Side chains at the interface between a minibinder and a fungal lipocalin-family protein

The surface we are looking at is a stretch of beta strands flanked by loops, where aromatic and aliphatic side chains lie among polar groups and exposed backbone. It belongs to our target, a lipocalin/cytosolic fatty-acid binding domain-containing protein from Sordariomycetes. Covering it is a 64-residue minibinder with four helices.

Here is the target sequence: MKFSQLLLGLGATAATHQAHADVAPALWDGKCFYPQADACFKLETYLGRWYQLAGTLAPFTAGCKCISARYDINDDGSLYVNNTCQRGDKQTFIEGNAVPADAAYGKVGVLRVKFPVQPSLPCDGPNYVVQKYTGDIAIVQSANFSNLFILSRKQHLEEKSLDAWIDHAVKLGTPRERIVKTDQSDCKNDF

And here is the starting binder: MTEEELIEELFEILKKYFTPKQLEKLREIKEKMGFDQLLDQLMFMSMFYYLNPDDFEEYFKKIQ

A model of the two together, with the target as the first chain:
């Protein structure tokens, strides 16, 4: 069988894939840049609780530790979103929902998250893009690469493992100086 | 500054990000649940929607 005549094609395809993967591609829609979602994302395996191990520093986050998210399916088929953090001895949370963004932005893993009150959205596409998904780790990125989460099924990872996932998020387009580790120590609630 | 003056300064900054109707809903959260709960809601929103940290830098110095 002379699929070896296509080894240059396979080798070039592999090199093209590696070169393509080494440059974190972004879709420009005329207003905003969007990360590409991981084609391996499966919503049914995403449900339940995820612990935030790192993310971009955002205003108002001082004093919040033990950040986690919970995702479930609402009766209308939309995604239920619950983000929780511990402030002192209290848990605080927000509830929202998400729906798929337009298919032009990706087949899977491209969502628009909505809360009852939220900022006006400058971007028409997704604000929640799962850039990397293993089933146990998710790297979630927003439009214009302005907000990032590194989510884990496990509340704790070895520091080298977490550092490697942070390195991966940097390779996908997030500036390293914007990424901070989330404090998951001494959490009052074991979900 | 008084607590009320700090709240009004925050809402001036928030005009950049929220419509008047959305600002009304944020005031309802503050009235029903208190200022700390409003800040918690804004914190979660800032994790999903870009709020430029530079807009809040001077404000946070005042409330420390």
């Amino acid at each position: 069988m002379k699929f070896s005549q296509l080894l240059l094609g396979l080798g070039a395809t592999a090199a093209t894939h590696q070169a393509h993967a080494d440059v974190a591609p972004a879709l420009w829609d005329g207003k905003c840049f969007y990360p590409q979602a991981d084609a391996c994302f499966k919503l049914e395996t995403y449900l339940g609780r995820w612990y935030q191990l790192a993310g971009t520093l955002a205003p108002f986050t001082a004093g919040c530790k033990c950040i986690s998210a919970r995702y479930d399916i609402n009766d209308d088929g939309s995604l239920y979103v619950n983000n929780t953090c511990q402030r002192g001895d209290k848990q605080t949370f927000i509830e929202g929902n998400a729906v798929p963004a337009d298919a032009a932005y990706g087949k899977v893993g491209v969502l628009r998250v909505k809360f009852p009150v939220q900022p006006s959205l400058p971007c028409d596409g997704p604000n929640y893009v799962v850039q990397k998904y293993t089933g146990d780790i998710a790297i979630v990125q927003s439009a214009n690469f302005s907000n990032l989460f590194i989510l884990s099924r496990k509340q704790h990872l070895e520091e080298k493992s977490l550092d490697a996932w942070i390195d991966h998020a940097v390779k996908l387009g997030t500036p390293r100086e914007r990424i901070v580790k989330t404090d998951q120590s001494d959490c009052k609630n074991d979900f | 500054m008084t607590e009320e003056e700090l709240i009004e300064e925050l809402f001036e900054i928030l005009k950049k990000y929220f419509t008047p109707k959305q600002l009304e809903k944020l005031r309802e959260i503050k009235e029903k649940m208190g200022f700390d709960q409003l800040l918690d809601q804004l914190m979660f929103m800032s994790m999903f929607y870009y709020l430029n940290p530079d807009d809040f830098e001077e404000y946070f110095k005042k409330i420390q």

All the structures are computed, and so is every verdict on whether binding rises, falls or holds; nothing is measured.

Let us get our bearings. The binder's third helix lies across the target's strands. On one side, the target loop carrying Pro59 and Phe60 meets binder helices 1, 3 and 4. On the other, the target loop from Val117 to Leu121 meets helix 2 and nearby binder loops. Each mutant makes one substitution in the best design so far and is compared with it, beginning with the starting binder.

1. Asp40Leu, in helix 3, is predicted to bind far worse. The aspartate forms a salt bridge with target Arg87 and a hydrogen bond with target Thr92. Leucine keeps only the packing against Thr92, and next door, binder Gln41 loses its hydrogen bond to the backbone of target Phe93. A bulky nonpolar side chain seems a poor fit beside these polar groups, and we leave it behind.

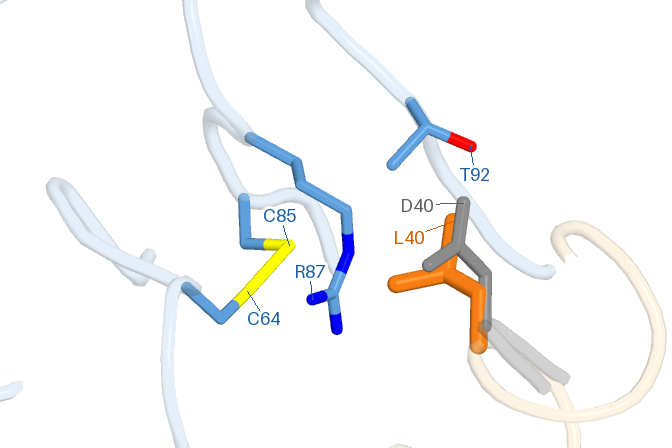
Asp40Leu beside target Arg87 and Thr92, with the old side chain in gray, the new one in orange and target residues in blue. Here and below, any dashes link polar atoms that lie close in one sampled model; a bond that most other predictions lack is treated as absent in the text.

2. One turn along the helix, Met43Arg ranks worse. Methionine rests against target Phe60, Thr61, Cys64 and Cys85. Arginine hydrogen bonds to the target backbone at Phe60, Thr61 and Ala62, but it leaves Cys85 and brings its positive charge close to target Arg87. That repulsion, along with the cost of tucking a charge into a largely nonpolar spot, probably outweighs the new bonds.

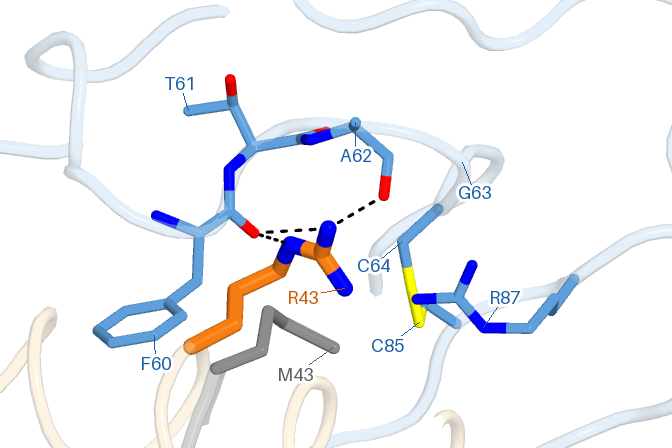
Met43Arg with target residues Phe60 through Cys64, Cys85 and Arg87.

3. Phe18Ile, in the loop after helix 1, gives a large predicted loss. The phenyl ring spans target Val117, Gln118 and Pro119, whereas isoleucine reaches only the proline. Elsewhere, binder Met45 comes away from target Val117, and binder Tyr49 from target Phe115. Being hydrophobic is apparently not enough here: the reach and flat face of the ring seem to matter.

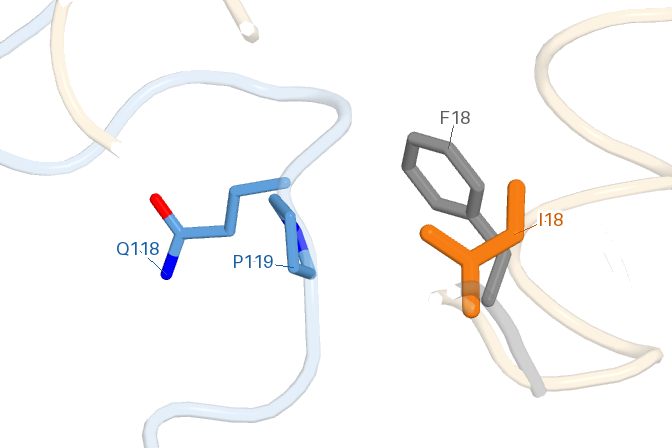
Phe18Ile near target Gln118 and Pro119, with the old binder overlaid on the new pose.

4. With Met45Gln, in helix 3, predicted binding is essentially unchanged. Methionine touches target Ile94, Val117 and Pro119. Glutamine stays against Pro119 and exchanges the other packing for a hydrogen bond to the backbone of Val117, which looks like an even trade. A tie does not displace the best design so far, so methionine stays.

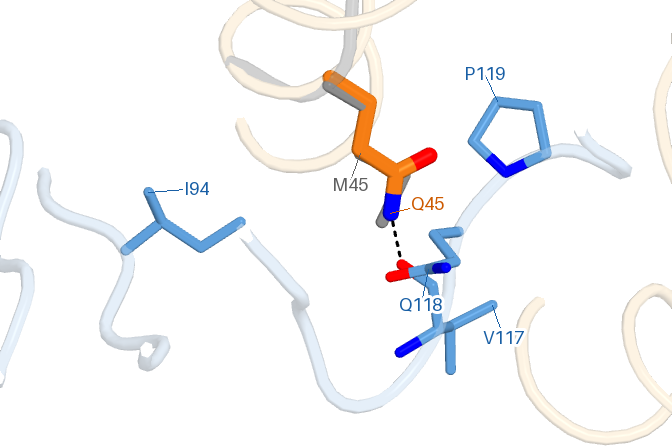
Met45Gln among target Ile94, Val117, Gln118 and Pro119.

5. Met47Val, near the end of helix 3, is expected to hurt a great deal. Methionine lies against both Ile67 and Phe149 of the target, while valine retains only Phe149. Binder Met45 also loses touch with target Pro119. Valine is probably too short to fill this space, and its branching next to the backbone is generally less comfortable in a helix.

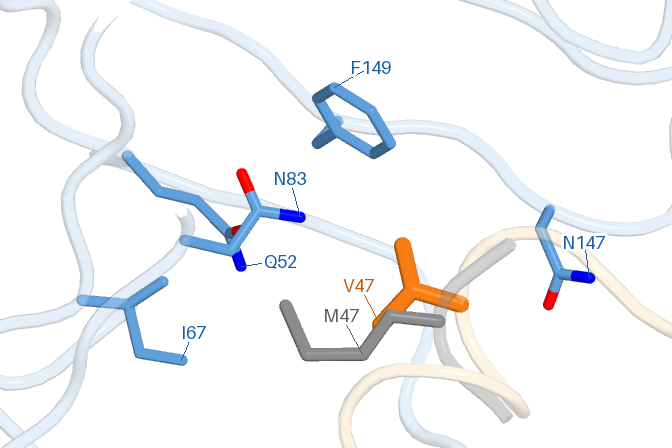
Met47Val and its target surroundings, including Ile67, Asn83 and Phe149.

6. Ser46Asn, also in helix 3, ranks about level with the best design so far. Serine hydrogen bonds to the backbone of target Pro59. Asparagine bonds to the backbone of target Phe60 instead and leans on both residues, while the binder backbone keeps its bond to target Asn147. One hold on this loop appears as good as the other, and we keep serine.

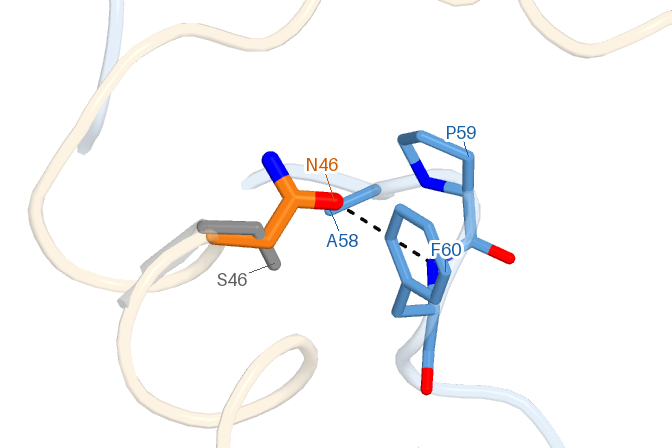
Ser46Asn alongside target Ala58, Pro59 and Phe60.

7. At the tip of helix 3, Phe48Tyr brings no clear predicted gain or loss. Either ring sits among target Asn83, Val113, Phe115, Tyr128 and Phe149. Tyrosine adds a hydrogen bond to Asn83, but target Pro59 loses its hydrogen bond with binder Ser46 and its contact with binder Pro53. The shared aromatic packing is probably what counts, and phenylalanine remains.

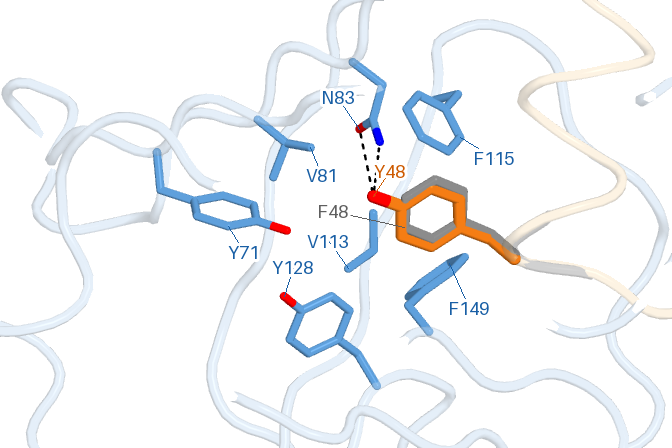
Phe48Tyr surrounded by target residues including Asn83, Val113, Phe115, Tyr128 and Phe149.

8. Leu26Ser, in helix 2, reduces predicted binding. Leucine presses against target Val117, which serine hardly reaches. Neighbours adjust: binder Ile29 meets Val117, and binder Gln22 gains contact with target Pro119 and a hydrogen bond to the backbone of target Ser120. These additions do not seem to replace the direct nonpolar cover that leucine gives the valine.

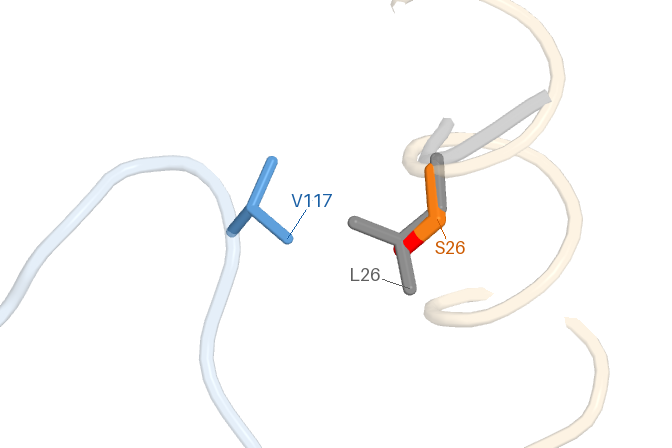
Leu26Ser opposite target Val117.

9. Back in the loop after helix 1, Phe18Asp ranks far worse. Like isoleucine, aspartate keeps target Pro119 and gives up Val117 and Gln118. Binder Gln22 and Gln41 also lose their hydrogen bonds to the target backbone, and binder Tyr49 parts from target Phe115. Since chemically very different replacements fare alike, the missing ring is the likely common cause.

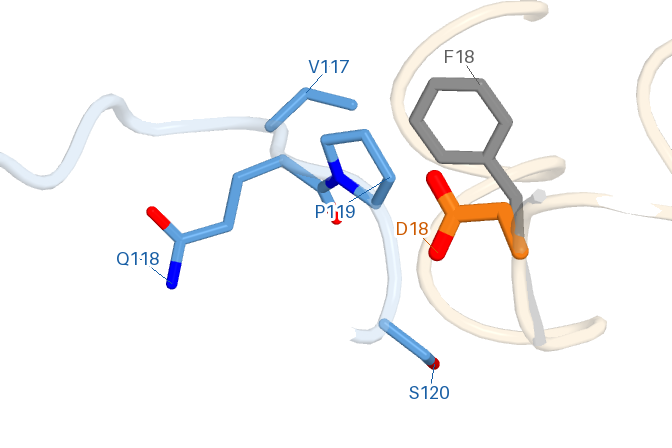
Phe18Asp next to the target loop from Val117 to Ser120.

10. Phe60Asp, in the binder's fourth helix, is predicted to bind better. The binder's phenylalanine touches Pro59 and Phe60 of the target, and aspartate keeps only the latter. Binder Tyr59 and Ile63 now join it against target Phe60, although target Pro59 loses its links to binder Ser46 and Pro53. Removing a large ring may let helix 4 settle differently around the target's own ring, so the gain need not come from the charge. This mutant becomes the best design so far.

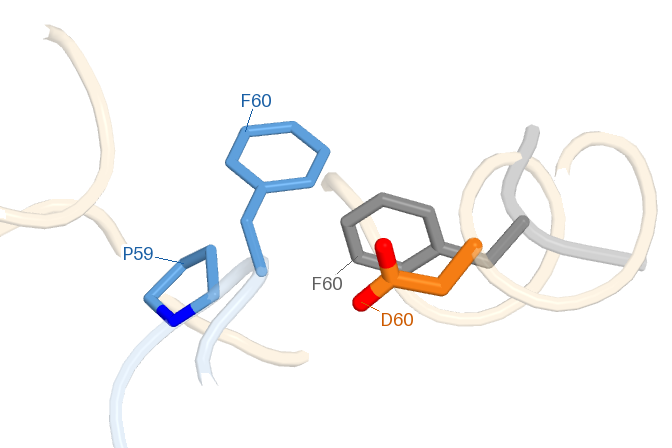
The binder's Phe60Asp substitution beside target Pro59 and Phe60.

11. On that background, Asp40Gly in helix 3 improves predicted binding. Glycine gives up the salt bridge to target Arg87 and the hydrogen bond to target Thr92, and scarcely brushes either residue. Binder Met33 now reaches target Phe93, while binder Gln37 lies against Thr92 and hydrogen bonds to the Phe93 backbone. In exchange, binder Phe44 leaves those same residues, and binder Tyr17 loses its backbone bond to target Ser120. Recall that leucine also removes the salt bridge, with the opposite result. The backgrounds differ, but size is a plausible explanation: glycine may make room for its neighbours to approach the strand, where leucine does not. We carry Gly40 forward with Asp60.

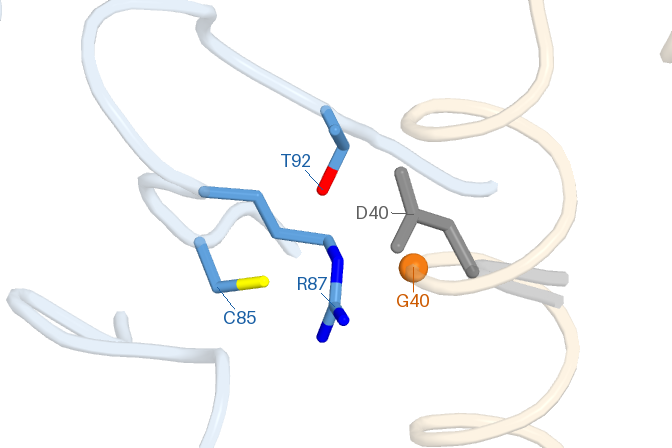
Asp40Gly facing target Cys85, Arg87 and Thr92.

12. Met33Gln, in helix 2, is expected neither to help nor to hurt. The methionine's contact with target Phe93 mostly disappears, while binder Asp36 forms a salt bridge with target Arg87. Either these changes offset each other or the methionine contact contributes little. We stay with Met33.

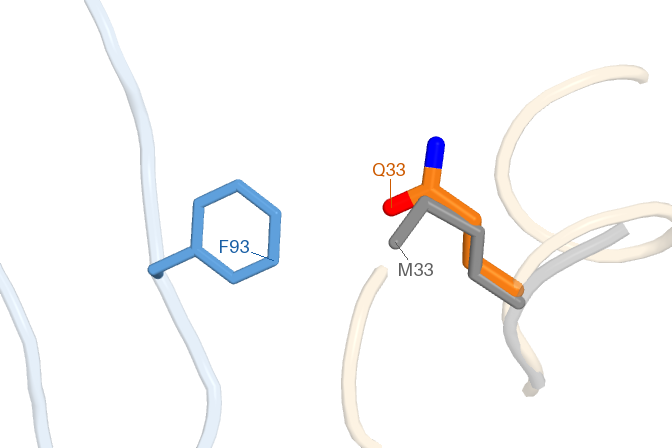
Met33Gln near target Phe93.

13. Returning to helix 3, Met45Leu ranks about the same. In this background methionine touches target Ile94 and Val117. Leucine keeps Ile94 and swaps Val117 for target Phe115 and Gln118, and the bridge from binder Asp36 to target Arg87 appears again. Together with the glutamine result, this suggests a tolerant position. The substitution is not kept.

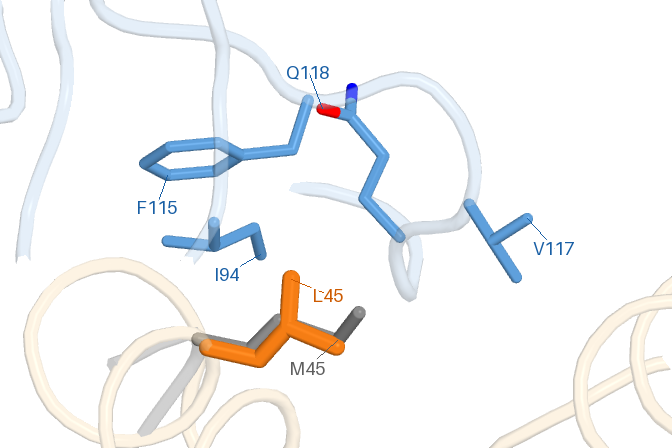
Met45Leu with target Ile94, Phe115, Val117 and Gln118.

14. Tyr49Gly, in the loop after helix 3, yields a predicted gain. Tyrosine hydrogen bonds to target Gln118 and the backbone of target Val113, and nestles against target Phe115, Gln118, Pro119 and Leu121. Glycine only grazes the target. But look at the next residue: in the new structure, binder Tyr50 makes that same set of contacts. Glycine's flexibility plausibly lets the loop rearrange so that one tyrosine stands in for the other. The backbone of binder Phe48 also gains a hydrogen bond to target Asn127, binder Tyr17 meets target Pro119, and binder Asp36 pairs with target Arg87. Some helix 3 contacts go, including the backbone bond from binder Ser46 to target Asn147. Gly49 joins the best design so far.

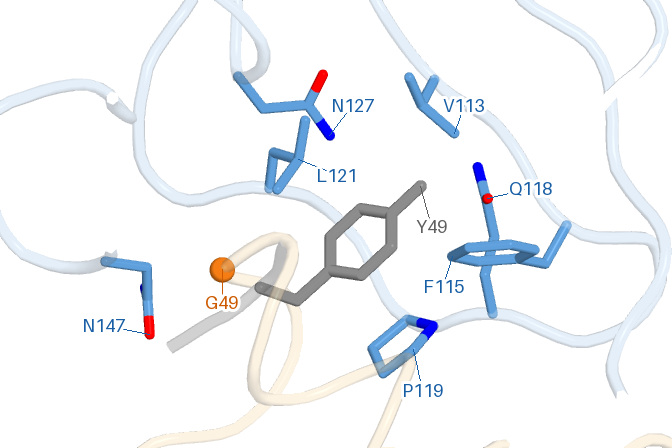
Tyr49Gly amid target residues including Val113, Phe115, Gln118, Pro119, Leu121 and Asn127.

15. Ser46Leu, in helix 3, leaves predicted binding about where it is. By now serine simply rests on target Pro59. Leucine adds target Phe60, and binder Asp36 picks up a contact with target Lys90. As with asparagine, touching more of this loop brings no evident advantage, so serine is retained.

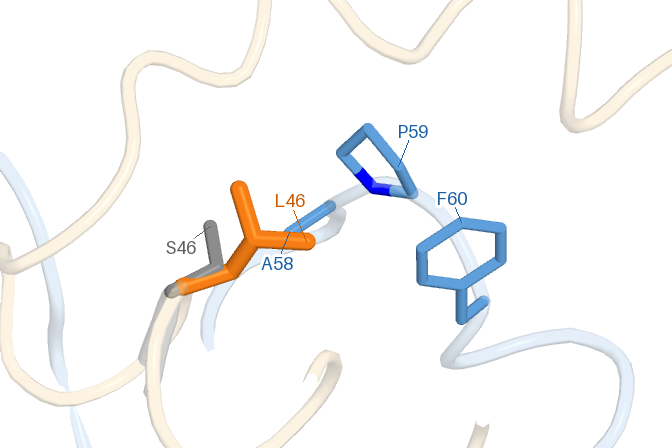
Ser46Leu by target Ala58, Pro59 and Phe60.

16. In the same helix, Met43Tyr is predicted to bind about equally well. Tyrosine preserves the contacts with target Phe60, Thr61 and Cys64, drops Cys85, and adds Ala58 and Ile67. Binder Ser46 also regains its backbone bond to target Asn147. The site seems able to house a large neutral side chain, which supports charge as the trouble with arginine. We keep methionine.

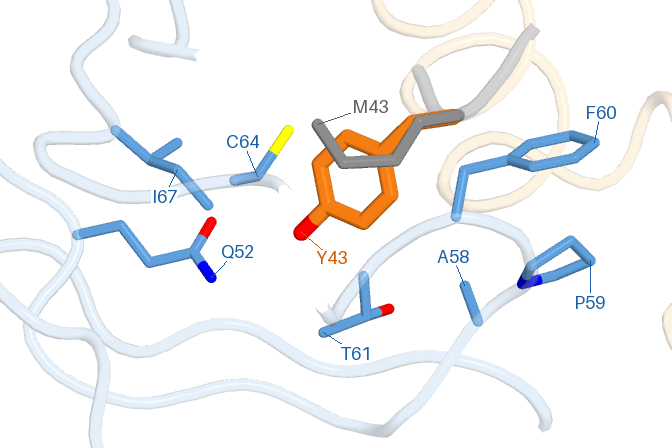
Met43Tyr with target residues including Ala58, Phe60, Thr61, Cys64 and Ile67.

17. Ile63Phe, near the end of helix 4, ranks much the same as the best design so far. Both side chains lie against target Phe60, and the larger ring finds no new partner. Either nonpolar group appears to serve, and isoleucine stays.

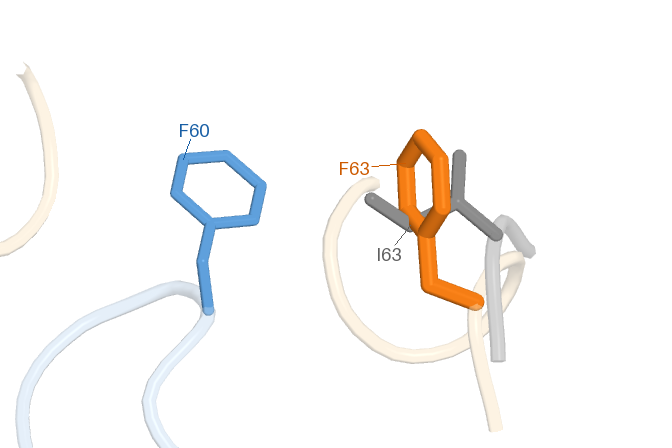
Ile63Phe beside target Phe60.

The best design overall is therefore mutant 14, which combines Phe60Asp, Asp40Gly and Tyr49Gly. It ranks far better than the starting binder, and its interface is predicted with confidence.

Here is its sequence: MTEEELIEELFEILKKYFTPKQLEKLREIKEKMGFDQLLGQLMFMSMFGYLNPDDFEEYDKKIQ

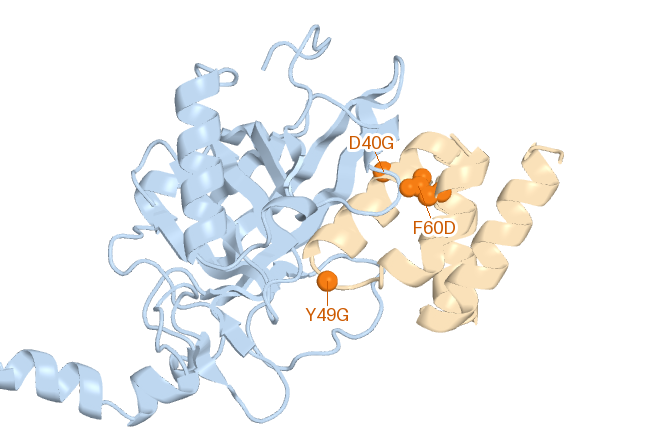
The whole final complex, with the target in pale blue, the binder in pale orange, and the changes at binder positions 40, 49 and 60 as orange spheres.

So what does this target want from a binder? Across its strands, the predictions favor a helix bearing large, uncharged side chains: methionine or tyrosine at binder position 43, the reach of methionine at 47, and an aromatic ring at 48. Binder Phe44 belongs to the same core, though no mutant tests it. Against the target's Val117 to Pro119 loop, they favor phenylalanine at binder position 18 and a nonpolar side chain such as leucine at 26. Around target Phe60, they favor aspartate over phenylalanine at binder position 60, with Phe56, Tyr59 and a nonpolar residue at 63 supplying much of helix 4's packing.

The predictions also favor glycine at binder positions 40 and 49, apparently because it lets neighbours such as Gln37 and Tyr50 engage, while positions 33, 45 and 46 accept the alternatives tried. What they advise against in the binder is leucine at 40, a positive charge at 43 near target Arg87, a short branched side chain at 47, a small polar one at 26, and giving up the ring at 18.